Client: The site mixes greasy side chains with lysines, arginines and exposed backbone. How can a nanobody cover such a surface while satisfying its polar groups? The target is an iron-binding zinc finger CDGSH type domain-containing protein from Actinomycetes.

Target sequence: MSEQPEAAVVIKVVDNGPYQVKGPVRVVDHDNNAFDLGPGRTQLLCRCGRSARKPFCDGSHTRTGFAATDRATKPDSDDSAT

Starting nanobody: QVQLVESGGGLVQAGGSLRLSCAASGRISRIFNMGWFRQAPGKEREFVAVVLWSDGSTDYAHSVKGRFTISRDNAKNTVYLQMNSLKPEDTAVYYCAVEAFDYDDNFRAYWGQGTQVTVSS

Predicted complex (target, then binder):
């Protein structure tokens, strides 16, 4: 059984919180200028839209009561015919 | 495992003061923020105050601004809430919360068990 290589970058959609990006990544603005990511292997990107430090999370999701529990598993697609 | 230990709650007369403490311990690589929430009976849990660990910046719910002060001790992974000019509507269970990275670099939220604050008129 062949094994696919593990993805170099993983983005986790944290319940009620940010996108957590693990692995080597560049974050660029509209003009392709890179943000300074600092040390560390993980970045937190704003999902709630309320960060004062966009594109990075500043914890506003907790303060504002942001609620999102998105899952990659879908409802049964058989229901789409009804 | 991560433990949050709250202390400092109790019964106090209106106009009085209390100081809450919360210490985070266990398998935490680094703290992102720490803060306080509260829940009165029959109500939703609400935000009270937070401090961002990177630069010490703070934010408060409007209902407590000017009366409550959040502070931190980085060396002890501890947050404090100084509550002055307490009112009966401040009566609630106060929860410490931390968002932090574990040793696997996973970002997680942790909650304390809560400490009761009762403000009598």
């Amino acid at each position: 059984m062949s094994e696919q290589p593990e993805a170099a970058v993983v983005i986790k959609v944290v319940d009620n919180g940010p996108y957590q990006v693990k692995g080597p990544v560049r974050v660029v603005d509209h003009d392709n200028n890179a943000f300074d990511l600092g040390p560390g292997r993980t970045q937190l990107l704003c999902r709630c839209g309320r960060s004062a430090r966009k594109p990075f999370c500043d914890g506003s999701h907790t303060r504002t009561g942001f609620a999102a529990t998105d899952r990659a598993t879908k409802p049964d697609s058989d229901d789409s015919a009804t | 495992q991560v433990q949050l230990v709250e202390s400092g709650g109790g019964l106090v007369q209106a106009g009085g003061s209390l100081r809450l403490s919360c210490a985070a311990s266990g398998r935490i690589s680094r703290i992102f923020n720490m803060g306080w929430f509260r829940q009165a009976p029959g109500k939703e849990r609400e935000f009270v105050a937070v401090v961002l660990w990177s630069d010490g910046s703070t934010d408060y719910a409007h209902s407590v601004k000017g009366r409550f002060t959040i502070s931190r001790d980085n060396a002890k992974n501890t947050v404090y809430l100084q509550m002055n000019s307490l009112k009966p509507e401040d009566t609630a269970v106060y929860y410490c919360a931390v968002e932090a990275f574990d040793y696997d670099d996973n970002f997680r939220a942790y909650w304390g068990q809560g400490t009761q604050v009762t403000v009598s008129s």

Consultant: The structures are models, so every effect on binding is a prediction. Numbering runs sequentially along each chain, without an antibody scheme. Each round's mutations are made in the nanobody and compared with the best design so far, the reference.

Client: The first round pairs N106L and F107V in CDR3. What happens?

Consultant: Asn106 hydrogen-bonds to target Lys22, while Phe107 rests on target Pro18 and Leu44 and makes a backbone hydrogen bond to Gln20. The pair is predicted to bind far worse. No reliable complex emerges, and neither mutation can be blamed alone.

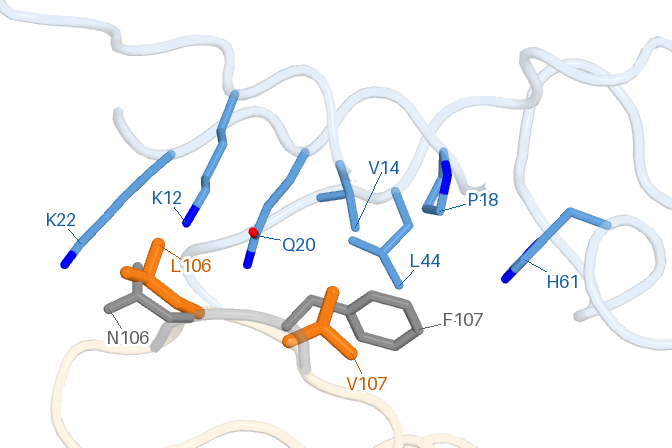
N106L and F107V near target Pro18, Lys22 and Leu44, with old side chains gray, new ones orange and target residues blue. Here and below, any dashes link polar atoms that lie close in one sampled model; the text counts only contacts that most of the models share.

Client: What about F32L in CDR1?

Consultant: Phe32 lies against target Leu44, Cys57 and Asp58. The predicted effect is negative. The binder's placement becomes uncertain, perhaps because leucine covers less of that patch.

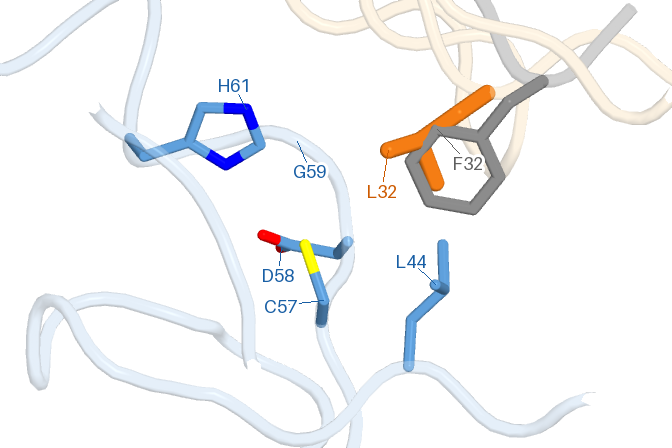
F32L beside target Leu44, Cys57 and Asp58.

Client: And D59Y in CDR2, together with D105L in CDR3?

Consultant: Asp59 forms a salt bridge with target Arg63. Asp105 forms one with target Arg41 and hydrogen-bonds to Thr42 and, through backbone, Gln20. This design is predicted to bind better and becomes the reference. Tyr59 lies against Arg63, and Leu105 keeps only the backbone bond. Both salt bridges seem dispensable, though this round cannot divide the credit.

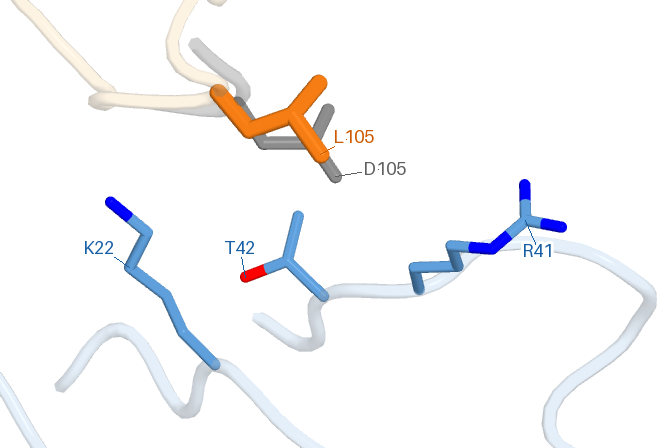
D105L near target Lys22, Arg41 and Thr42.

Client: How does F101I fare in CDR3?

Consultant: Phe101 covers target Thr42 and Leu44. The predicted effect is strongly negative, with no dependable binding arrangement. A branched side chain may be a poor substitute for the flat ring.

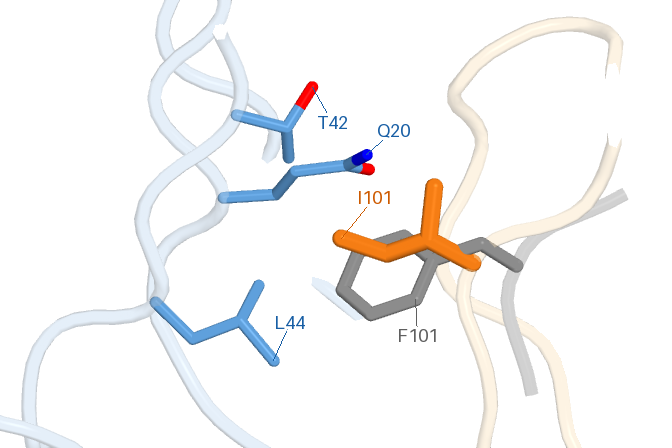
F101I beside target Thr42 and Leu44.

Client: Suppose F101L comes with N106L?

Consultant: These replace the ring on target Thr42 and Leu44 and the amide bonded to Lys22. The combination is predicted to bind far worse. Its position on the target is unresolved, and either loss could be responsible.

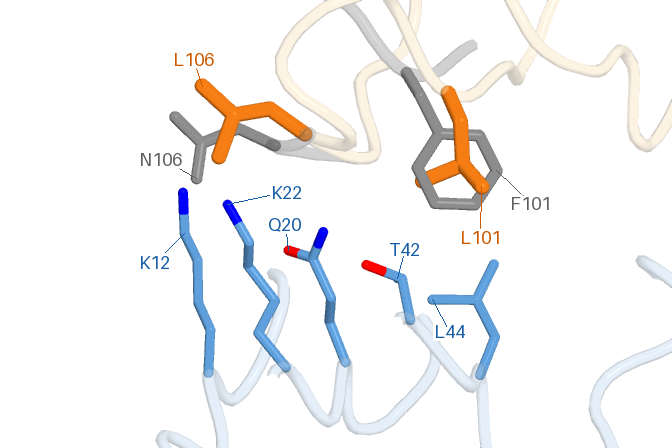
F101L and N106L near target Lys22, Thr42 and Leu44.

Client: What does N33Q do in CDR1?

Consultant: Asn33 only grazes target Gly59. The predicted effect is positive, and Gln33 joins the reference. It sits against Gly59 and hydrogen-bonds to that residue's backbone and to target Thr62, while binder Phe32 also gains contact with Gly59. The extra methylene probably brings the amide within reach.

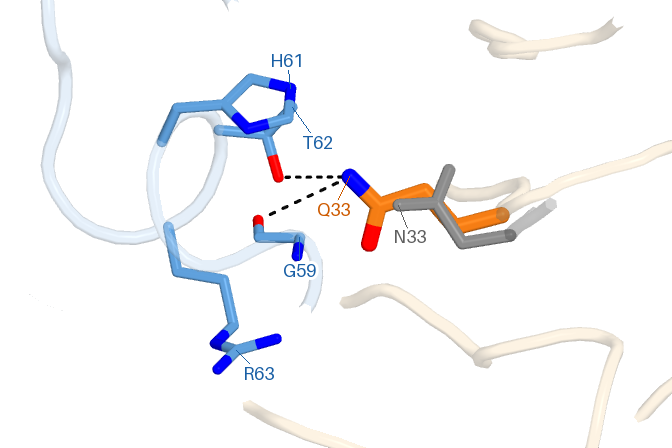
N33Q beside target Gly59 and Thr62.

Client: And L105V?

Consultant: Leu105 offers just a backbone hydrogen bond to target Gln20. Predicted binding is about the same, so leucine stays. Valine keeps that bond and touches target Thr42, to no evident benefit.

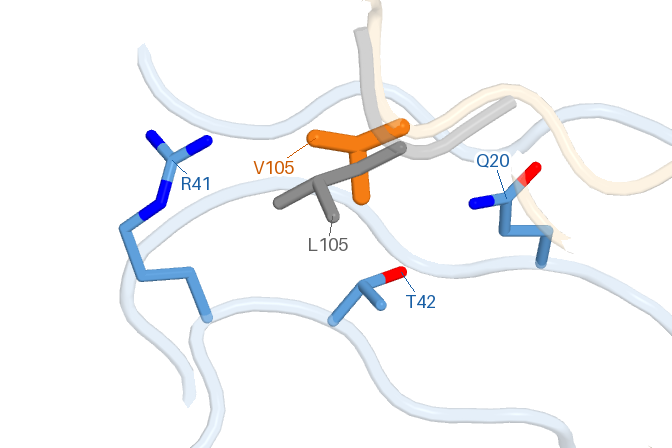
L105V near target Gln20 and Thr42.

Client: What comes of N106D?

Consultant: Asn106 has its hydrogen bond to target Lys22. The mutant is predicted to bind better and is the new reference. Asp106 forms salt bridges with target Lys12 and Lys22, and the backbone of binder Phe107 gains a hydrogen bond to Lys12. A negative charge likely suits the space between two lysines.

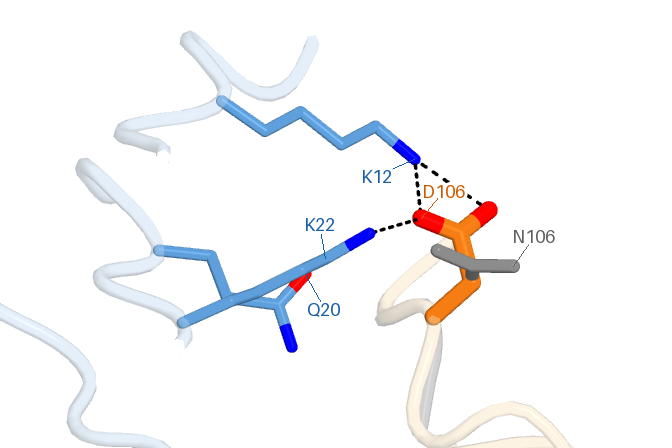
N106D near target Lys12 and Lys22.

Client: How about F107H?

Consultant: Phe107 now spans target Val14, Pro18, Gln20 and Leu44, with backbone bonds to Lys12 and Gln20. Here the predicted effect is strongly negative. Histidine retains only the Leu44 contact and the Gln20 bond, and binder Asp106 loses Lys12. The smaller, polar ring seems ill-suited to this largely greasy patch.

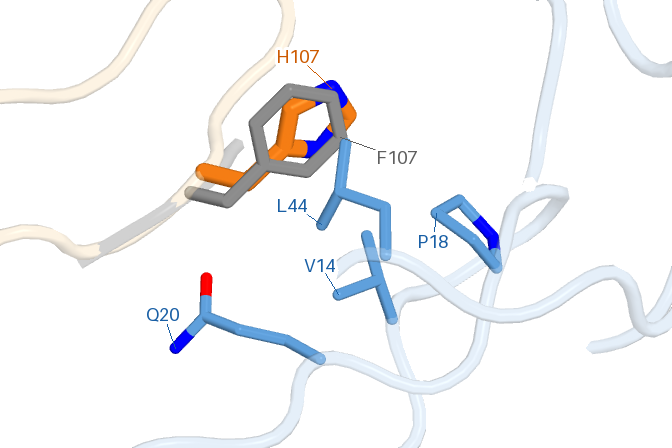
F107H among target Val14, Pro18, Gln20 and Leu44.

Client: Take F32W with Y59R.

Consultant: Phe32 touches target Leu44, Cys57, Asp58 and Gly59, and binder Tyr59 lies on target Arg63. Together they are predicted to bind far worse. Tryptophan keeps only Leu44 and Cys57, while arginine puts a positive charge beside Arg63. Poor fit, repulsion or both could explain it.

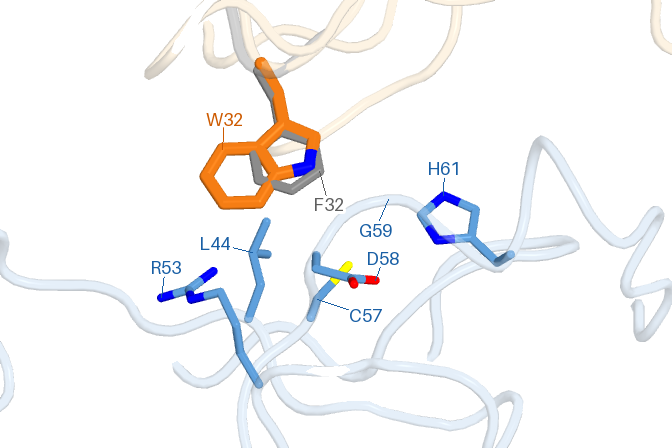
F32W near target Leu44, Cys57, Asp58 and Gly59.

Client: What of F101Y plus F107W?

Consultant: Both phenylalanines meet target Leu44, with Phe101 also on Thr42 and Phe107 on Val14, Pro18 and Gln20. The predicted effect is again strongly negative. Tyr101 loses Leu44, Trp107 reaches target His61, and binder Asp106 parts from Lys12. Bulkier rings may displace the loop, but their effects cannot be separated.

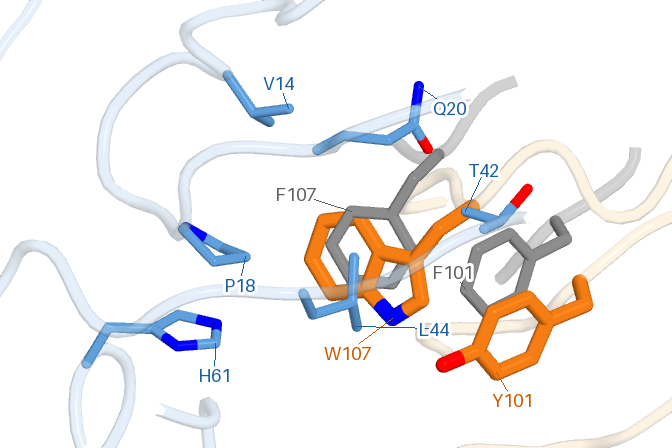
F101Y and F107W around target Val14, Pro18, Thr42, Leu44 and His61.

Client: And F107I alone?

Consultant: It removes the ring lying across target Val14, Pro18, Gln20 and Leu44. This variant is predicted to bind worse. Isoleucine holds Val14 and Leu44 but misses Pro18, and binder Asp106 again loses Lys12. Shape appears to matter as well as greasiness.

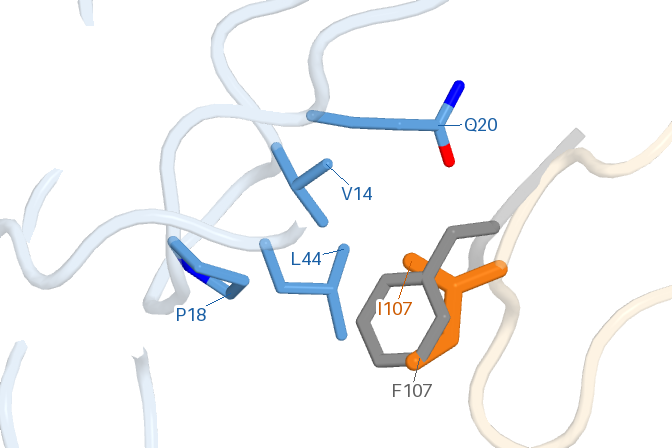
F107I among target Val14, Pro18, Gln20 and Leu44.

Client: What does L105Y change?

Consultant: Leu105 bonds to target Gln20 through its backbone. The predicted effect is roughly neutral, and the reference stands. Tyrosine preserves the bond and leans on target Arg41. With leucine, valine and tyrosine faring alike, the side chain probably contributes little.

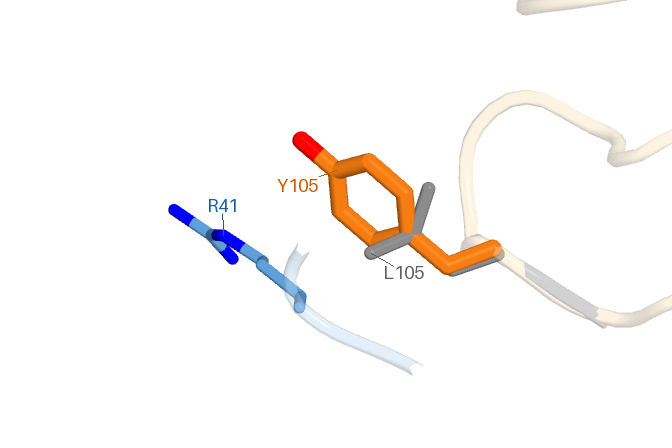
L105Y beside target Arg41.

Client: What about the reversal Y59D?

Consultant: Tyr59 rests against target Arg63. With aspartate, the design is predicted to bind worse, although the salt bridge returns. A broad ring along arginine may be worth more than a charge pair that is costly to strip of water. This suggests tyrosine contributes to the earlier paired gain.

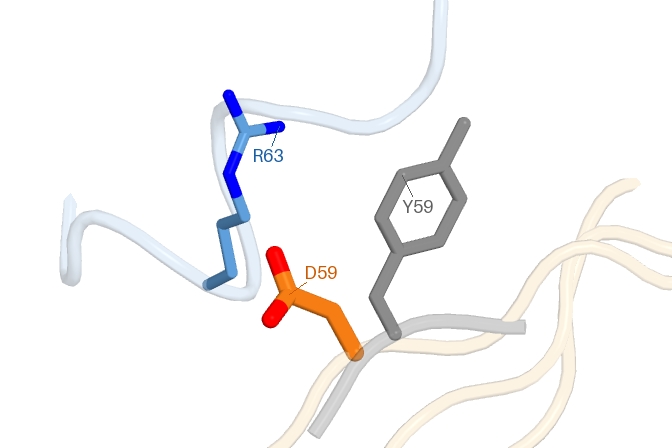
Y59D beside target Arg63.

Client: And Y59D combined with F107Q?

Consultant: That takes one ring off target Arg63 and another off the patch around Val14, Pro18 and Leu44. The predicted effect is strongly negative. No trustworthy pose appears, and since Y59D alone costs less, glutamine probably adds to the damage.

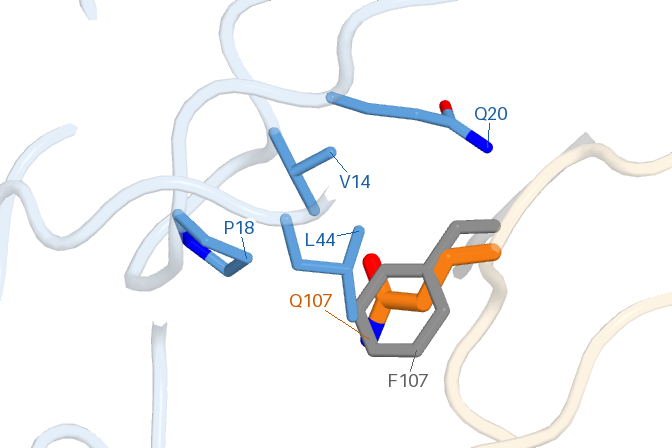
F107Q among target Val14, Pro18, Gln20 and Leu44.

Client: How does D106G compare?

Consultant: Asp106 bridges target Lys12 and Lys22. Glycine is predicted to bind far worse. It merely brushes target Gln20, both salt bridges vanish, and neighboring backbone bonds shift. Lost charge and a looser loop are both plausible causes.

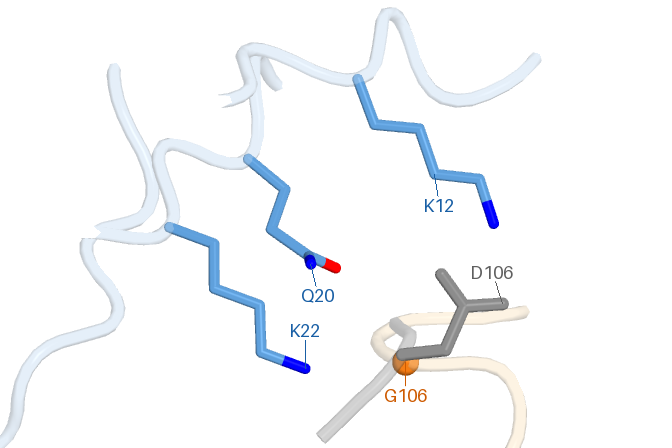
D106G near target Lys12, Gln20 and Lys22.

Client: What about R108K in CDR3?

Consultant: Arg108 scarcely meets target Lys12. Predicted binding is essentially unchanged, so arginine remains. Lysine is just as peripheral and carries the same charge, which likely explains it.

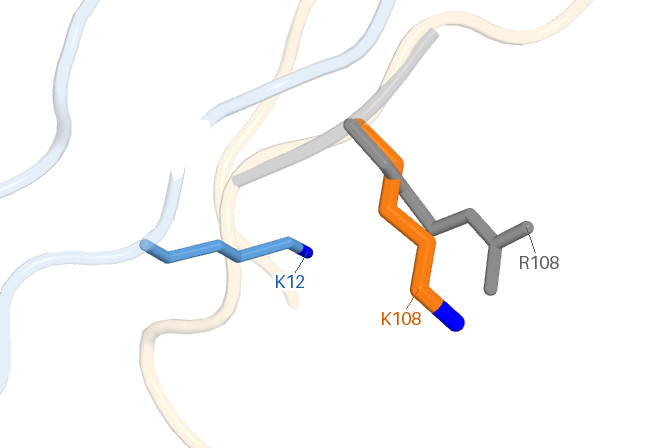
R108K near target Lys12.

Client: And L105D with F107V?

Consultant: Both old residues make backbone bonds to target Gln20, and Phe107 also covers the greasy patch. The pair is predicted to bind far worse. Asp105 bonds to target Thr42 instead, while Val107 keeps its Gln20 bond but packs only against Leu44. Other substitutions at 107 make valine the likelier cause, though it is not isolated.

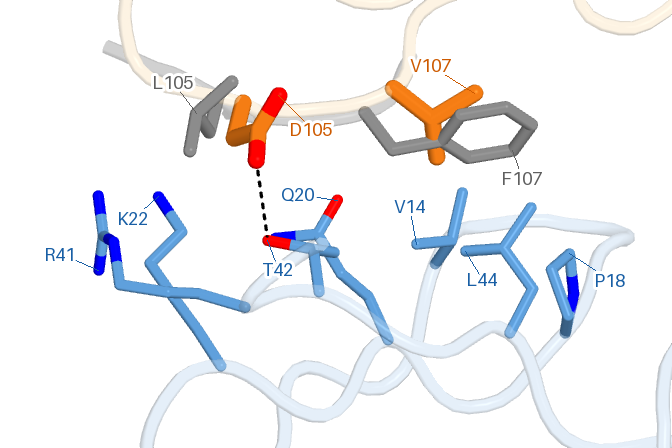
L105D and F107V near target Gln20, Thr42 and Leu44.

Client: Which design is best overall?

Consultant: The reference carrying N33Q, D59Y, D105L and N106D. It is predicted to bind far better than the start, with a confidently modeled interface.

Final nanobody: QVQLVESGGGLVQAGGSLRLSCAASGRISRIFQMGWFRQAPGKEREFVAVVLWSDGSTYYAHSVKGRFTISRDNAKNTVYLQMNSLKPEDTAVYYCAVEAFDYDLDFRAYWGQGTQVTVSS

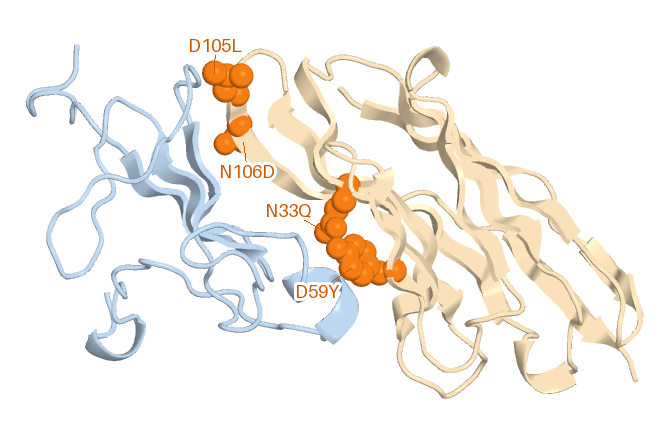
The whole final complex, with the target pale blue, the binder pale orange and side chains that differ from the start as orange spheres.

Client: So what does this target want from a binder?

Consultant: The predictions favor phenylalanines at binder positions 32, 101 and 107, gathered around target Leu44. Around that core, they favor glutamine at 33 to reach target Gly59 and Thr62, tyrosine at 59 against target Arg63, and aspartate at 106 between target Lys12 and Lys22. Binder Phe47 on target Arg63 and Glu99 on target His61 also contribute contacts, but are never varied.

Position 105 accepts several uncharged side chains, and 108 takes arginine or lysine. The predictions argue against shrinking the three core rings or removing the charge at 106 and, less firmly, against enlarging those rings or placing a positive charge by target Arg63. A salt bridge is not automatically the best choice: one is favored at the lysine pair, while a ring does better at Arg63.